# Side chain by side chain: a minibinder for MraZ

The target was the bacterial transcriptional regulator MraZ: MFLGQYSHTIDSKNRLTIPARYRAALASGAAIVQGFECNLLVYTTETFQKLASRVSMHSTTNKEVRAMRRVLFGRASEVSLDSTGRILIPTFLQEYAELDTEVTIVGSGDYFEIWSKEGWVKELVSITDPEANAERFTAFDLSTG

The starting minibinder was: MSPKYQRLLEELNKAFRGYYAADGELEAFKRKFPGERKSPEARRLRHKVVRAWWNMYIKLIIHLNA

The two are predicted to dock like this:
């Protein structure tokens, strides 16, 4: 389970230090994929395999399905922790998320996110919007009811 | 295959082609102007890719739930 926020940097060899609390969950590997904002998502290998298996249920004899699989899986990167608790972030994913040296790691339950410092500040402003908070509290009330 | 399922698959395929086109446009720009990867035009093209990726994912979720 991935919780909290952490500020880290990407070093000159494109490696990002992973919070110590997250490392046990990543011991069997992880996948970095393009996110839905200018960010990246990091899944454990187990979670990513569940997502991948749903996509893989479609026939590969269909040309369009093969193209879809290339896009989905070709823009993902399998990674593992090195001996110092870092993961390699491929340059094309850093460019997608507009990452620079400073990043914010955000726990999101069964996955975590990697944001540029600037991108996270912008997203954090949106999250603290009173209208968005009211909608979140309404959703939580429905889920606990 | 039901007509509803086939229409959803066609919408998903259109979304994936849109992503591929946006990504190709960005990559062509980067090849033509390799020193401008952080320029306003590169950022504009990248944000198009991010938006197309989001649209593709939404269509995928709808398709997988059909």
């Amino acid at each position: 389970m991935f919780l909290g926020q952490y500020s880290h940097t990407i070093d000159s060899k494109n490696r990002l230090t992973i919070p110590a609390r997250y490392r046990a969950a990543l011991a069997s590997g992880a996948a970095i994929v393009q996110g839905f904002e200018c960010n990246l998502l990091v899944y454990t290998t187990e979670t990513f395999q569940k997502l991948a298996s749903r996509v893989s249920m479609h026939s590969t004899t269909n040309k369009e399905v093969r193209a879809m699989r290339r896009v989905l899986f070709g823009r993902a990167s399998e990674v593992s922790l090195d001996s110092t608790g870092r993961i390699l972030i491929p340059t094309f994913l850093q460019e997608y998320a507009e990452l620079d040296t400073e990043v914010t790691i955000v726990g999101s339950g069964d996955y975590f996110e990697i944001w540029s410092k600037e991108g996270w500040v912008k997203e954090l402003v949106s999250i603290t919007d009173p209208e968005a908070n009211a909608e979140r509290f309404t959703a939580f009330d429905l889920s606990t009811g | 295959m039901s007509p509803k399922y086939q229409r959803l698959l066609e919408e998903l395929n259109k979304a994936f082609r849109g992503y591929y086109a946006a990504d190709g446009e960005l990559e062509a720009f980067k090849r033509k102007f390799p020193g401008e990867r952080k320029s306003p035009e590169a950022r504009r093209l990248r944000h198009k890719v991010v938006r197309a990726w989001w649209n593709m994912y939404i269509k995928l979720i709808i398709h997988l739930n059909a």

Every structure and outcome described here came from a computational prediction, and none from an experiment.

## Around the target's glutamates

The first mutant carried R43→K and was expected to bind about as tightly as the starting design. Arginine and lysine alike only grazed the target's E98 from the binder's second helix, so there was probably little to gain or lose. The start remained the incumbent, the best design so far and the parent of the next mutant.

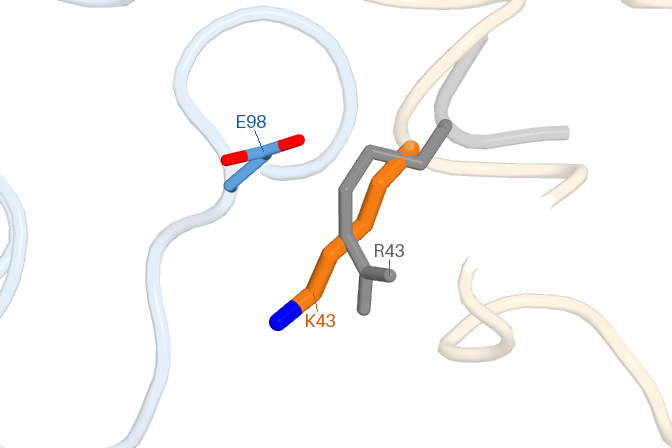
The binder's R43→K beside target E98, with the old side chain in gray, the new one in orange and the target residue in blue. These views use one predicted model apiece and draw its polar contacts as dashes; the text goes by what most predictions agree on, which may be fewer bonds.

Predicted binding improved with N13→L, and this mutant became the incumbent. Leucine lay against the target's E64 from the first helix, as asparagine had. Glutamate has a nonpolar stretch behind its charged tip, which may suit leucine better than a polar amide.

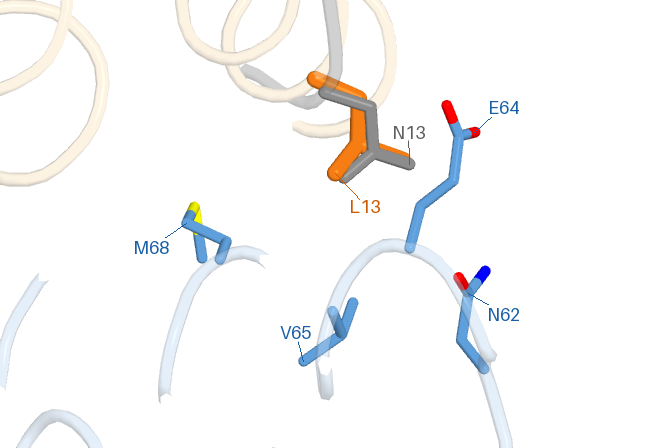
N13→L among target residues N62, E64, V65 and M68.

R17→N yielded a binder predicted to grip less firmly than the incumbent, and it was dropped. Arginine, one turn along from L13, had formed a salt bridge with the target's E64. The shorter, neutral asparagine found no lasting partner. Elsewhere, binder V49 gained contact with target Y96, while binder N65 lost its hydrogen bond to target R54.

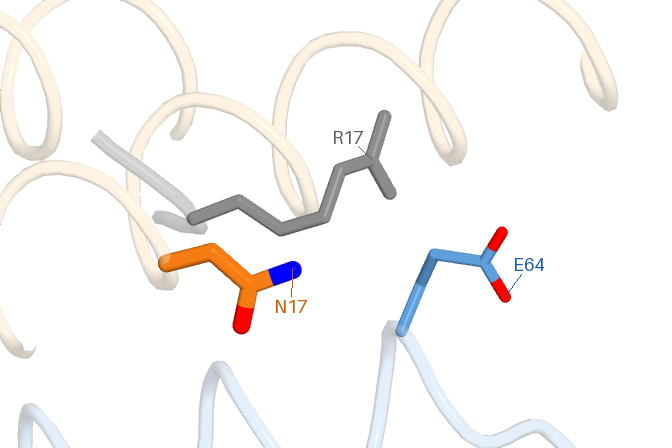
R17→N beside target E64.

With R37→K, in the binder's loop, the modelled complex seemed about as tightly bound, so arginine stayed. Its salt bridge to the target's E95 dwindled to a glancing contact with lysine, suggesting that this pairing contributed little.

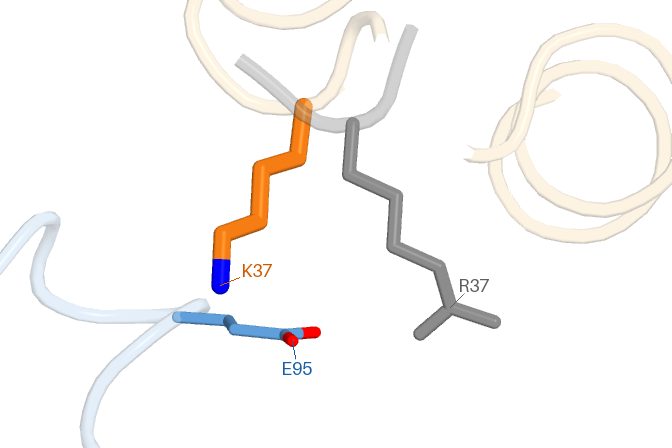
R37→K beside target E95.

## The target's F36 and the helices' other contacts

Y57→M pushed predicted binding upward and was carried forward. Both side chains rested on the target's F36 from the second helix, and binder W53 lost its own contact with that ring. Flexible methionine may have fitted more comfortably than tyrosine, but the contacts alone did not explain the gain.

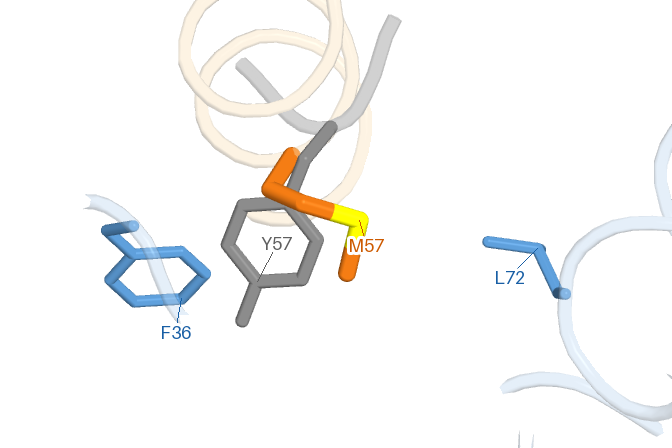
Y57→M with target F36 and L72.

The mutant combining L13→S and M57→Q was expected to bind far more weakly than the incumbent, and was set aside. Leucine had by now been touching both E64 and V65 on the target, whereas serine reached only E64. Glutamine still met target F36. Both replacements put polar groups where nonpolar ones had been, a plausible cost that new target contacts from binder W53 and M56 did not offset. Their separate shares were unknown.

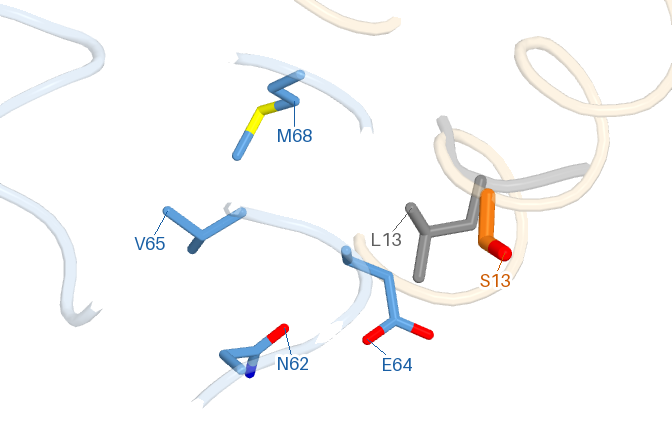
L13→S among target residues N62, E64, V65 and M68.

Computed binding was greatly improved by W54→K together with H63→F, and both second-helix replacements joined the incumbent. Lysine kept tryptophan's contact with target F36 and added a salt bridge to target E37. Its hydrocarbon stem and charged tip seemed well matched to a ring beside an acid. Phenylalanine gave up histidine's hydrogen bond and packing with target H58 and found no stable partner. The salt bridge was the more visible explanation, but neither replacement was tested alone.

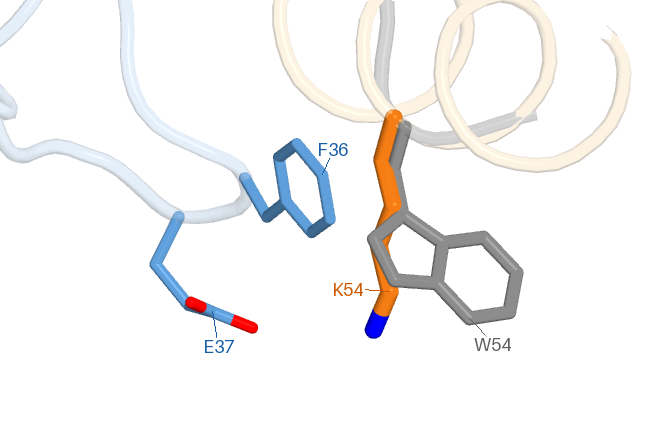
W54→K with target F36 and E37.

## Along the binder's second helix

R46→Y produced a binder with a much looser predicted grip, and was not kept. Arginine had hydrogen-bonded to the backbone of target E95, leaned on Y96 and E98, and formed a salt bridge with E98. Tyrosine lay against target C38, Y96 and E98 and bonded to the Y96 backbone, but had no charge to offer. Binder K30 also lost its salt bridge to target E95, and binder H47 its hydrogen bond to target E98, suggesting that a wider polar network had been disturbed.

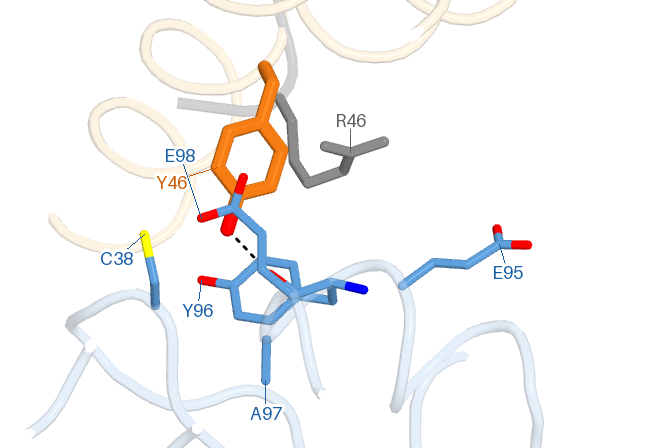
R46→Y among target residues C38, E95, Y96, A97 and E98.

With M57→K and L60→R, the modelled complex seemed more loosely bound, and the incumbent stood. Lysine still touched target F36, while arginine kept leucine's contact with target L72 but lost V55. Several other contacts shifted too. Placing charges against this nonpolar surface was probably unfavorable, although the cost could not be assigned to either replacement.

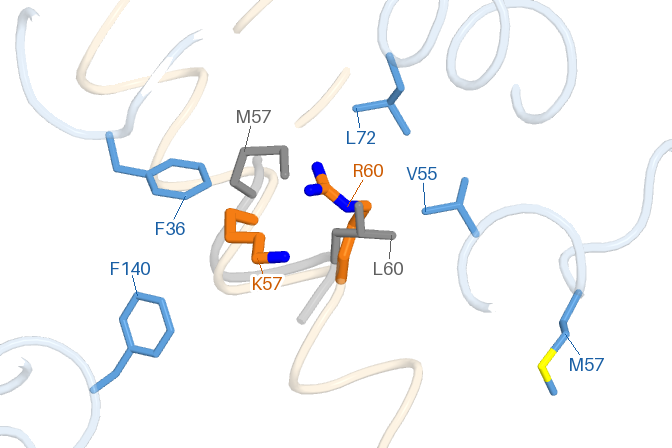
The binder's M57→K and L60→R with the target's F36, V55, M57, L72 and F140.

W53→S drove predicted binding sharply downward, so tryptophan was retained. It had hydrogen-bonded to the backbone of target Q34 and nestled among Q34, L72, R75 and Y96. The serine mutant could not be placed reliably, leaving its contacts unknown, but so small a side chain could hardly have filled the same space.

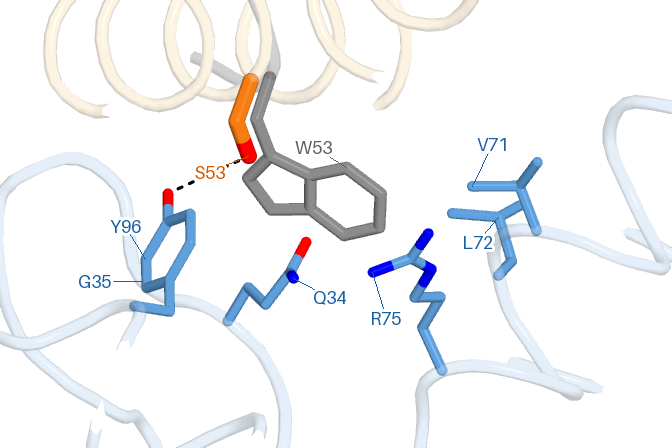
W53→S among target residues Q34, G35, V71, L72, R75 and Y96.

## The loop and the first helix's face

R37→K, tried again on the current incumbent, was expected to leave binding about the same, and was not adopted. This time lysine preserved the salt bridge to target E95. Either positive side chain appeared adequate in the loop.

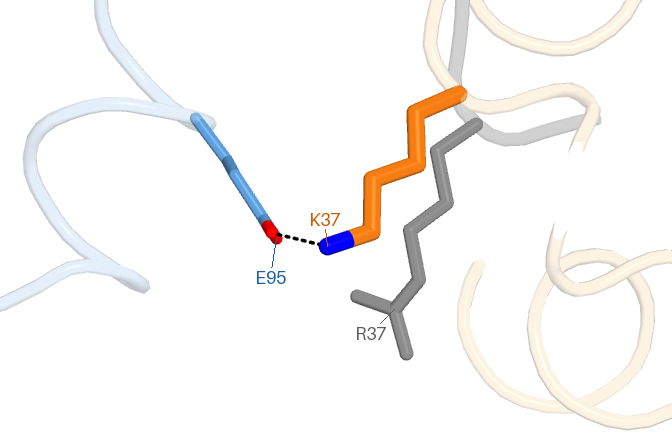
R37→K facing target E95.

Predicted binding was impaired by Y19→I paired with K54→Q, and both were discarded. Tyrosine had rested on target V71, whereas isoleucine only brushed target R75. On the second helix, glutamine stayed against target F36 and hydrogen-bonded to its backbone, but the salt bridge to E37 was gone. Either loss could have mattered, and new links from binder Y20 to target V71 and binder D23 to target R75 did not compensate.

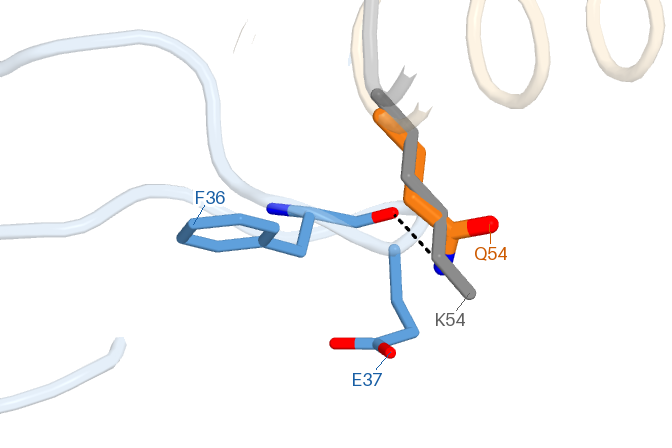
K54→Q with target F36 and E37.

F16→Y gave a binder predicted to hold on about as firmly, so phenylalanine stayed. Both rings covered target A67, M68 and V71, and binder M57 picked up a contact with target L72. The site apparently had room for a hydroxyl without rewarding it.

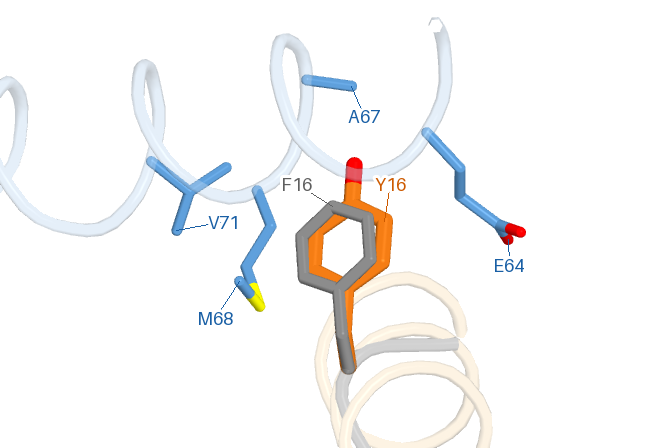
F16→Y among target residues E64, A67, M68 and V71.

With K30→Y, the computed complex seemed about as tight as the incumbent's, and lysine was kept. Its salt bridge to target E95 gave way to a hydrogen bond and packing with the same residue, and binder R46 also settled against E95. The exchange may have been roughly even.

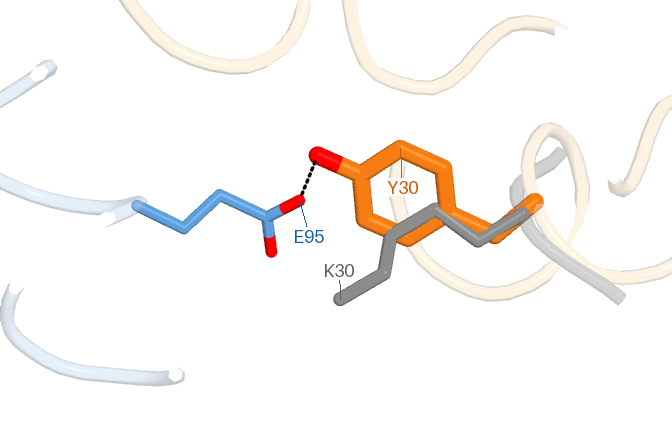
K30→Y beside target E95.

L12→M left predicted binding essentially where it was, and the incumbent was unchanged. Methionine lay against target M68 just as leucine had, as might be expected of nonpolar side chains of similar size.

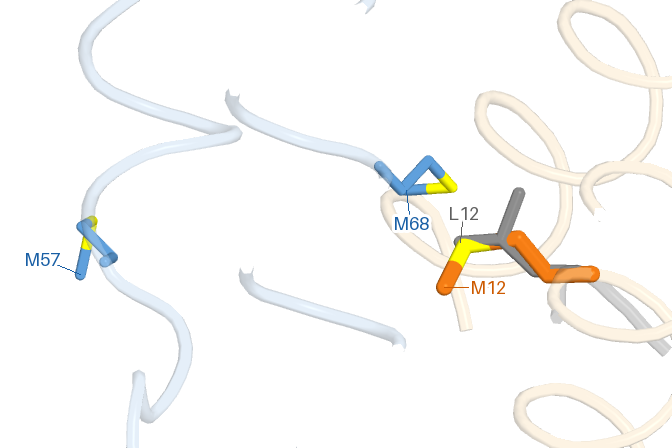
The binder's L12→M with the target's M57 and M68.

## The flanks near the target's E98 and E64

The mutant with R43→Q and F63→V was expected to bind about as tightly as the incumbent, and neither replacement was taken up. Glutamine skimmed target E98 as arginine had, while valine made only a faint contact with target H58, where phenylalanine had no consistent partner. Both positions seemed peripheral.

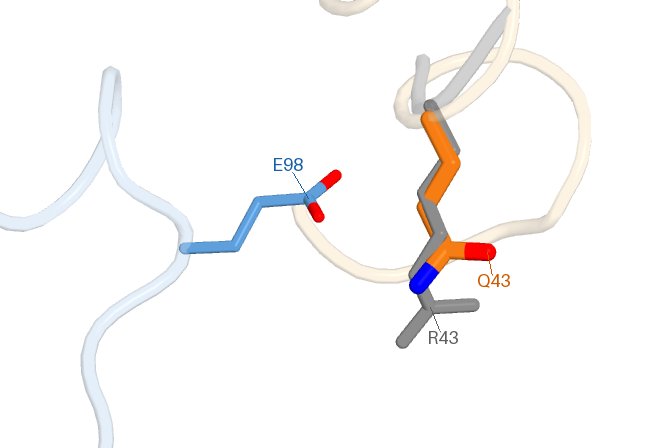
R43→Q beside target E98.

Modelled binding suffered with R46→Q and V49→S, so the pair was dropped. Glutamine hydrogen-bonded to the backbone of target E95 and Y96 and still touched E98, but could not form the salt bridge. Serine lost valine's contact with target Y96. Binder W53 also lost its bond to target Q34, though binder D23 gained a salt bridge to target R75. The result fitted a need for charge at position 46, without isolating it.

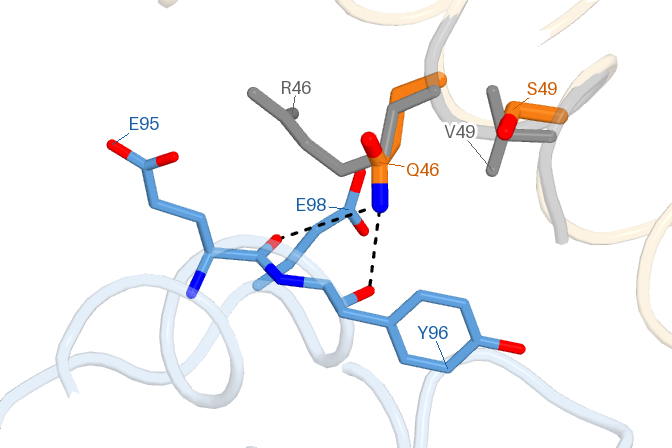
R46→Q and V49→S with target E95, Y96 and E98.

R17→V yielded a binder with a weaker predicted grip, and arginine stayed. Valine gave up the salt bridge to target E64 and made no persistent contact instead. Polar asparagine and nonpolar valine had now both fallen short, pointing to arginine's charge and reach as the useful features.

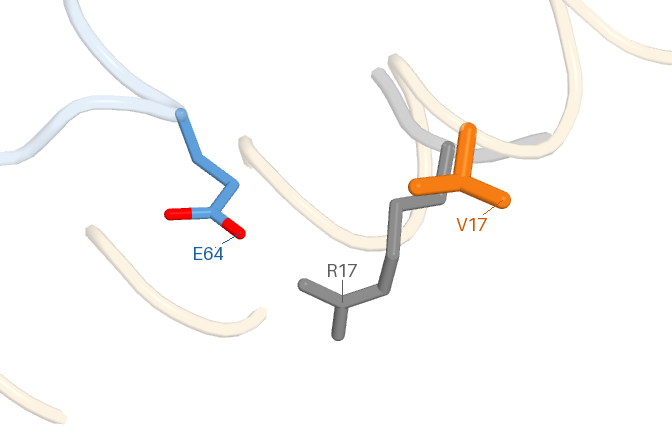
R17→V beside target E64.

## What MraZ wants from a binder

The best design carried N13→L, W54→K, Y57→M and H63→F. It was predicted to bind far better than the start, with a confidently modelled interface.

Its sequence was: MSPKYQRLLEELLKAFRGYYAADGELEAFKRKFPGERKSPEARRLRHKVVRAWKNMMIKLIIFLNA

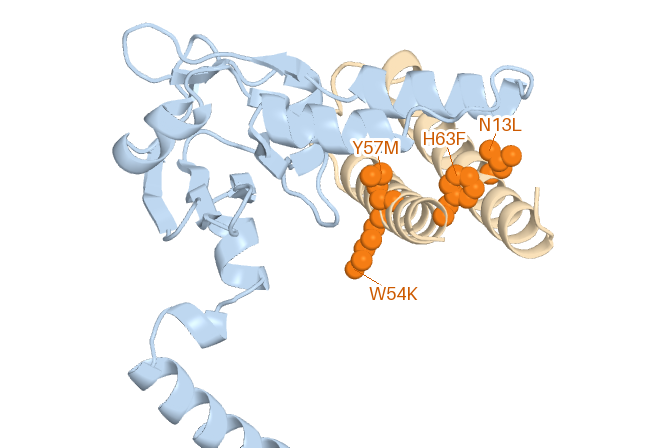
The whole final complex, with the target in pale blue, the binder in pale orange and the side chains that differ from the start as orange spheres.

The predictions favored a nonpolar center. On the binder, that meant tryptophan at 53 among the target's Q34, L72, R75 and Y96, methionine over tyrosine at 57 against target F36, and leucine over asparagine at 13 beside target E64 and V65. Binder L12, F16, Y19, V49, V50 and L60 extended this surface, with methionine tolerated at 12 and tyrosine at 16.

Around that center, they favored long, positive side chains facing glutamates: binder R17 at target E64, R46 at target E98 and probably K54 at target E37, although position 54 was only changed in double mutants. Binder positions 30, 37 and 43 were more forgiving.

The clearest things to avoid were shrinking the binder's W53 and giving up R17 or R46. The double mutants also argued, less directly, against serine at 13 and against polar or charged side chains at 57 and 60.